Q: The target is large ribosomal subunit protein eL13 from Sulfurisphaera tokodaii.

Target sequence: MVEPIVKRPHYRFEIRKKDTKIGKGFSLKELKESGFSVQEAKKLRVRIDKRRKTSYPENVEVLKKLKEQLQQKKQAQ

Starting nanobody: QVQLVESGGALVQPGGSLRLSCAASGRTSDIVYMRWYRQAPGKEREWVAYISWSTGIILYEDSVKGRFTISRDDARNTVYLQMNSLKPEDTAVYYCAANSLSDFILYDYWGQGTQVTVSS

A: All structures and binding changes here are computational predictions, not measurements.

Q: With each chain numbered sequentially, what does D30→R in the binder's CDR1 do?

A: It is predicted to diminish binding. The edit turns a negative side chain positive, but neither version docks convincingly, so no contact explains the loss. The starting sequence remains the working design.

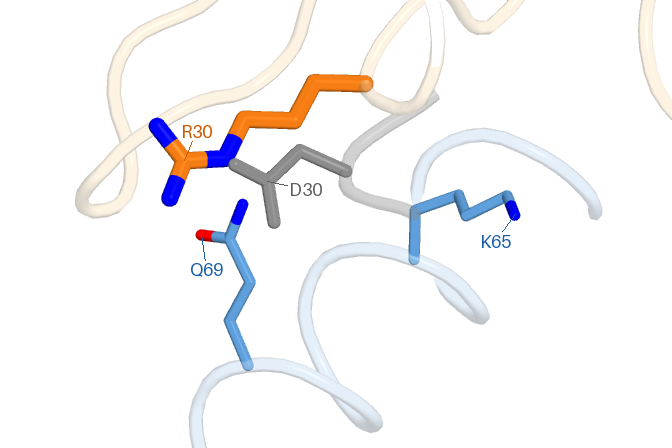
D30→R with target K65 and Q69, showing the old side chain in gray, the new in orange and target residues in blue. Throughout, dashed lines are the polar contacts of just the one model drawn; a bond that most other predictions lack is treated as absent in the text.

Q: What about D108→Q in CDR3?

A: Predicted binding is essentially unchanged. A neutral amide replaces the acid, the binder's placement stays uncertain, and the edit is dropped.

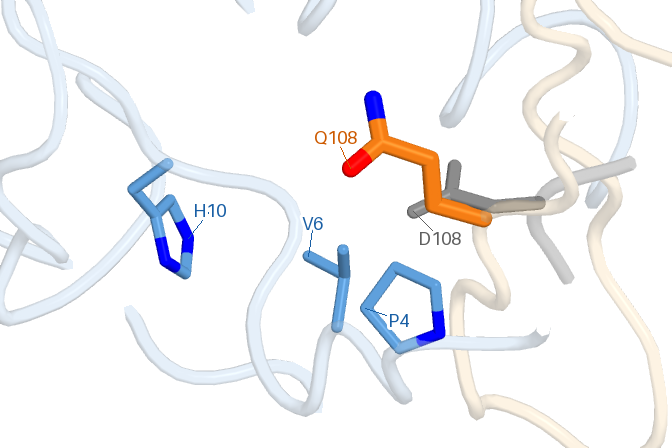
D108→Q with target P4, V6 and H10.

Q: And D108→M?

A: This also leaves predicted binding about level. Flexible, hydrophobic methionine brings no reliable binding mode, so the working design keeps aspartate.

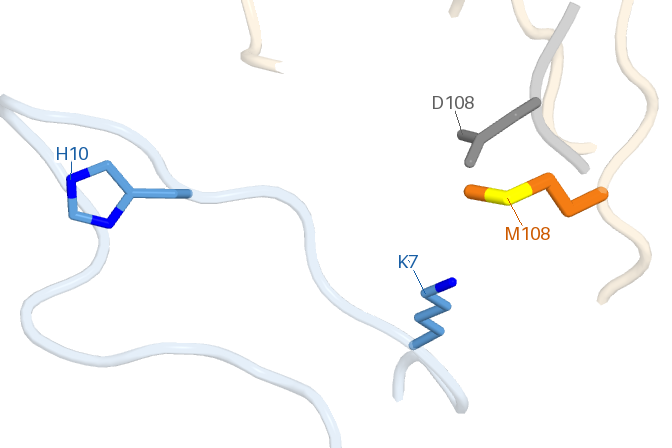
D108→M with target K7 and H10.

Q: How does Y33→N + Y50→A + S52→R fare?

A: The combination is predicted to diminish binding and is set aside. It removes aromatic rings from CDR1 and CDR2 and adds a long, positive side chain to CDR2. Lost packing surface might matter, but the placement is unreliable and no single edit can be blamed.

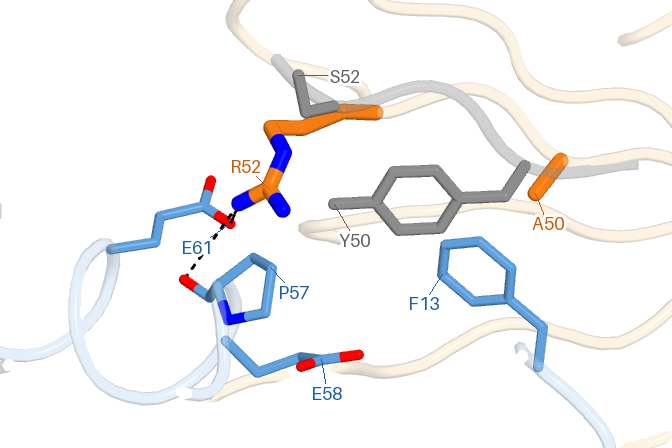
Y50→A + S52→R with target F13, P57, E58 and E61.

Q: What happens with V32→Y in CDR1?

A: Tyrosine is predicted to diminish binding, so valine stays. The larger ring may be hard to accommodate, though there is no trustworthy interface to confirm that.

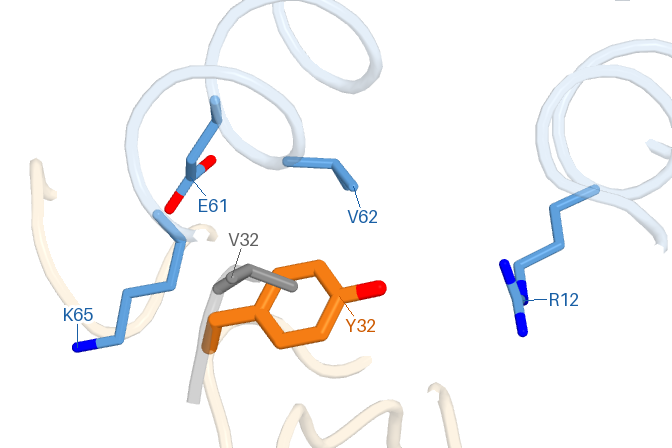
V32→Y with target R12, E61, V62 and K65.

Q: And D30→W?

A: It is predicted to diminish binding and is discarded. Both tryptophan and arginine add bulk and remove a negative charge here. Either change could matter, but the docking is too uncertain to say.

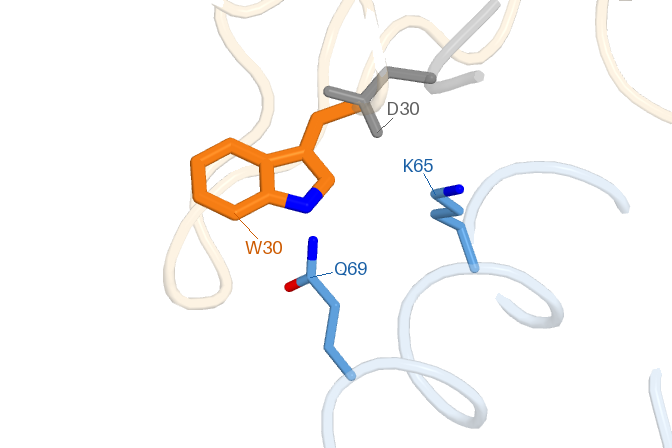
D30→W with target K65 and Q69.

Q: What does D108→A do?

A: Predicted binding hardly moves, and the edit is not kept. With the binder still lacking a settled placement, a methyl group serves about as well as aspartate, glutamine or methionine.

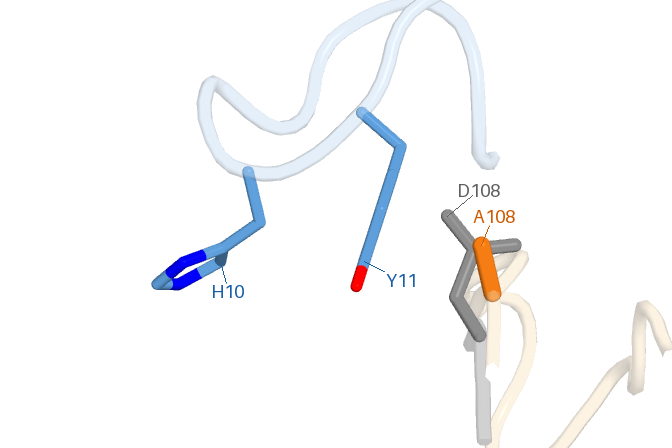
D108→A with target H10 and Y11.

Q: How about Y50→N in CDR2?

A: No appreciable change in binding is predicted. Trading the ring for a small amide leaves the interface unresolved, and the working design is still the starting sequence.

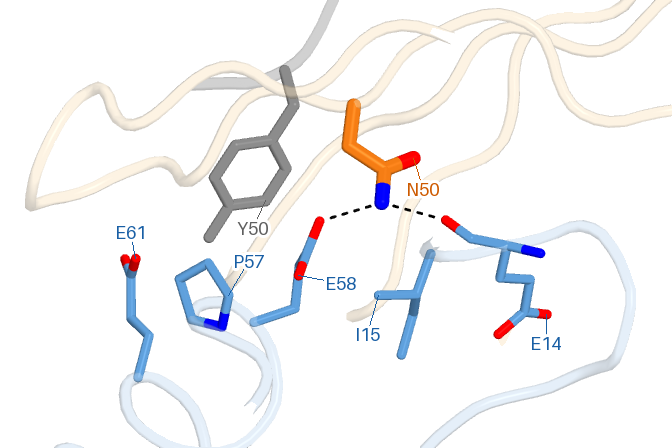
Y50→N with target E14, I15, P57, E58 and E61.

Q: What comes of V32→A + S54→V + T55→S?

A: This candidate is predicted to boost binding greatly and becomes the working design. The binder now has a defined position against a target helix. In CDR1, A32 rests against target K65. In CDR2, V54 packs against target E61, K64 and K65, while its backbone hydrogen-bonds to E61. Binder S55 bonds to E61 through both backbone and side chain, and also to target K64.

Plausibly, the small nonpolar groups suit the lysines' hydrocarbon stems while the loop's donors satisfy the glutamate. The edits arrive together, so none earns the credit alone.

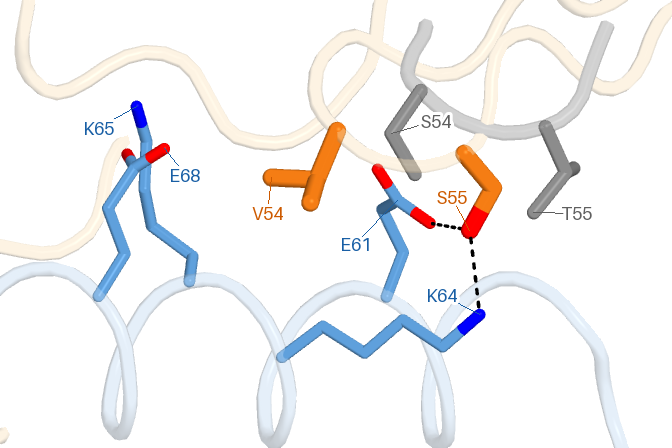
S54→V + T55→S with target E61, K64, K65 and E68.

Q: From there, what about A32→V + N99→L + D108→Q?

A: Predicted binding stays about the same, so none is carried forward. Binder V32 reaches target E61 and V62 as well as K65. In CDR3, where neither original residue has a steady contact, L99 grazes target V62 and Q108 lies against target K17.

The binder also shifts. Its S52 gains a hydrogen bond to target E61, but its D30 and I31 lose theirs to target Q69 and K65, and its R35 approaches the like-charged target K21. Gains and losses may cancel. Valine is evidently tolerated at position 32 in this combination.

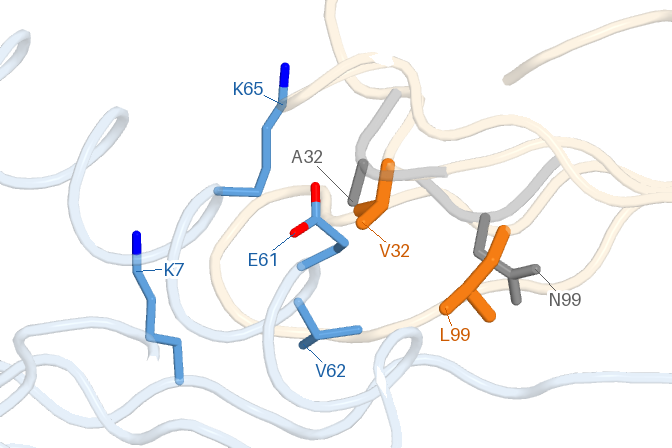
A32→V + N99→L with target K7, E61, V62 and K65.

Q: And D108→N by itself?

A: That edit is predicted to diminish binding and is dropped. Asparagine hydrogen-bonds to the backbone of target K17, whereas aspartate has no steady partner. However, the binder moves: its Y33 leaves target E61 for D19 and V62, and its W53 and V54 lose their backbone bonds to E61. The new contacts probably fail to repay the looser hold on that glutamate.

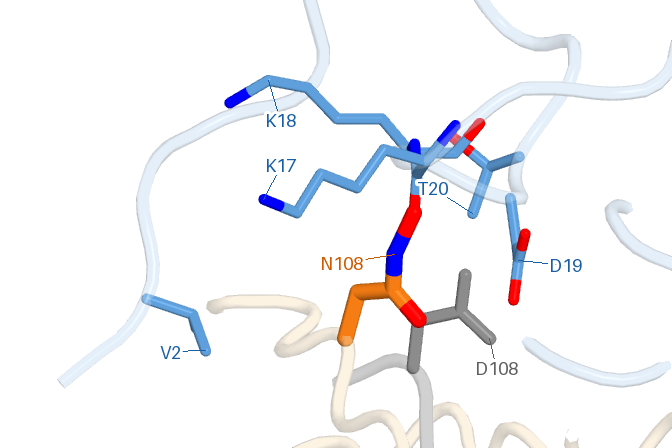
D108→N with target V2, K17, K18, D19 and T20.

Q: What does Y50→V do?

A: Valine here is predicted to diminish binding, so tyrosine stays. The ring lies against target F13, while valine meets target Y11 in a shifted complex. Binder A32 and Y33 gain contact with target V62, but Y33 loses E61. The ring may help maintain this particular orientation, which would fit Y50→N mattering little before the binder has a defined position.

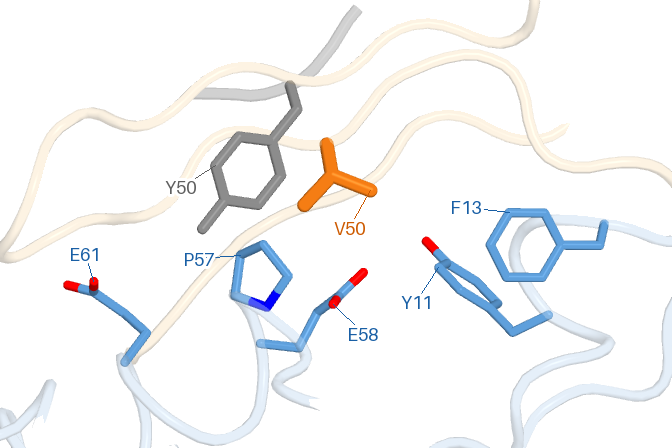
Y50→V with target Y11, F13, P57, E58 and E61.

Q: How does S52→G in CDR2 fare?

A: It is predicted to boost binding and joins the working design. Serine packs against target E61, whereas glycine only brushes it. Binder V54 also stops packing against E61, and S55 exchanges its hydrogen bond to target K64 for packing. These contacts do not readily explain the gain; perhaps glycine lets the loop bend more comfortably.

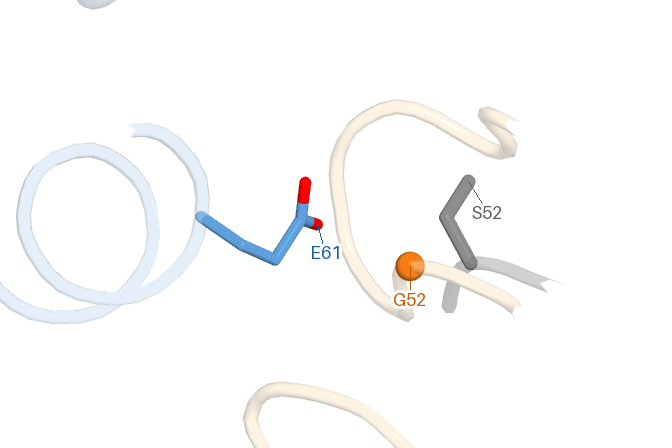
S52→G with target E61.

Q: And I57→R, also in CDR2?

A: Arginine is predicted to boost binding slightly and is kept. Isoleucine has no consistent target contact, while the longer side chain lies against target P57. No salt bridge appears, so reach may matter more than charge.

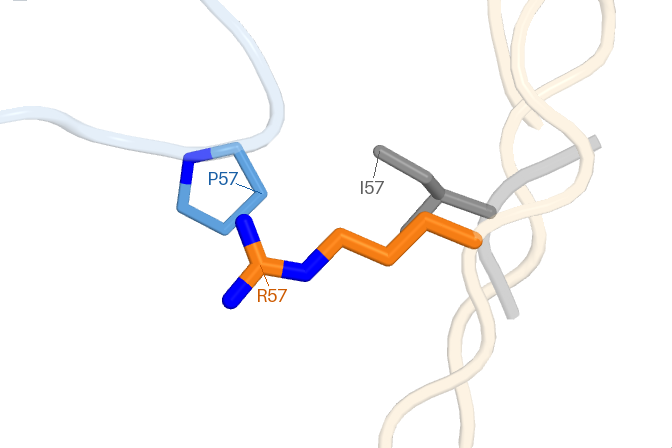
Binder I57→R with target P57.

Q: Which design comes out best overall?

A: The one carrying V32→A + S52→G + S54→V + T55→S + I57→R. Together these edits are predicted to boost binding greatly over the start, with moderate confidence in the modelled interface.

Final sequence: QVQLVESGGALVQPGGSLRLSCAASGRTSDIAYMRWYRQAPGKEREWVAYIGWVSGRILYEDSVKGRFTISRDDARNTVYLQMNSLKPEDTAVYYCAANSLSDFILYDYWGQGTQVTVSS

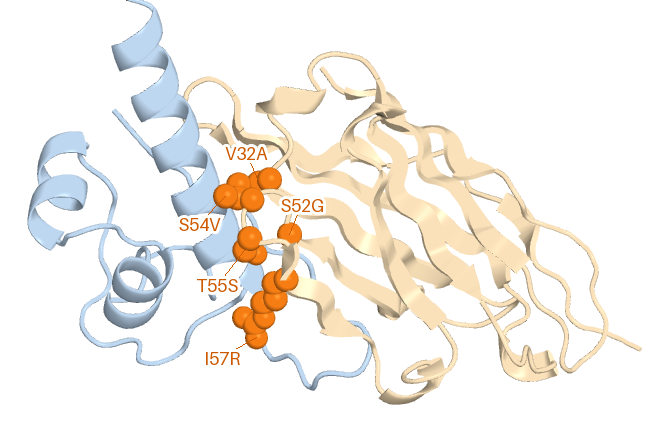
The whole final complex, with the target pale blue, the binder pale orange and side chains differing from the start as orange spheres.

Q: What does this target want from a binder?

A: The predictions favor covering its helical stretch from P57 to Q69. Target E61 takes hydrogen bonds from the backbone of binder W53, V54 and S55 and from the S55 hydroxyl. The favored CDR2 has glycine at 52, a compact hydrophobe at 54 and a small hydroxyl side chain at 55. Binder Y50, R57 and L59 gather around target P57, with Y50 also bonding to its backbone.

Nonpolar and aromatic side chains cover target V62, namely binder A32, Y33, L101 and L106, while binder L101 and F104 meet target L66. Binder D30 hydrogen-bonds to target Q69, and the backbones of binder S29 and I31 to target K65.

The predictions disfavor arginine or tryptophan at binder position 30 and tyrosine at 32, at least in the starting sequence. Once the interface forms, they disfavor valine at 50 and asparagine at 108, both of which gain contacts elsewhere while giving up contact with target E61.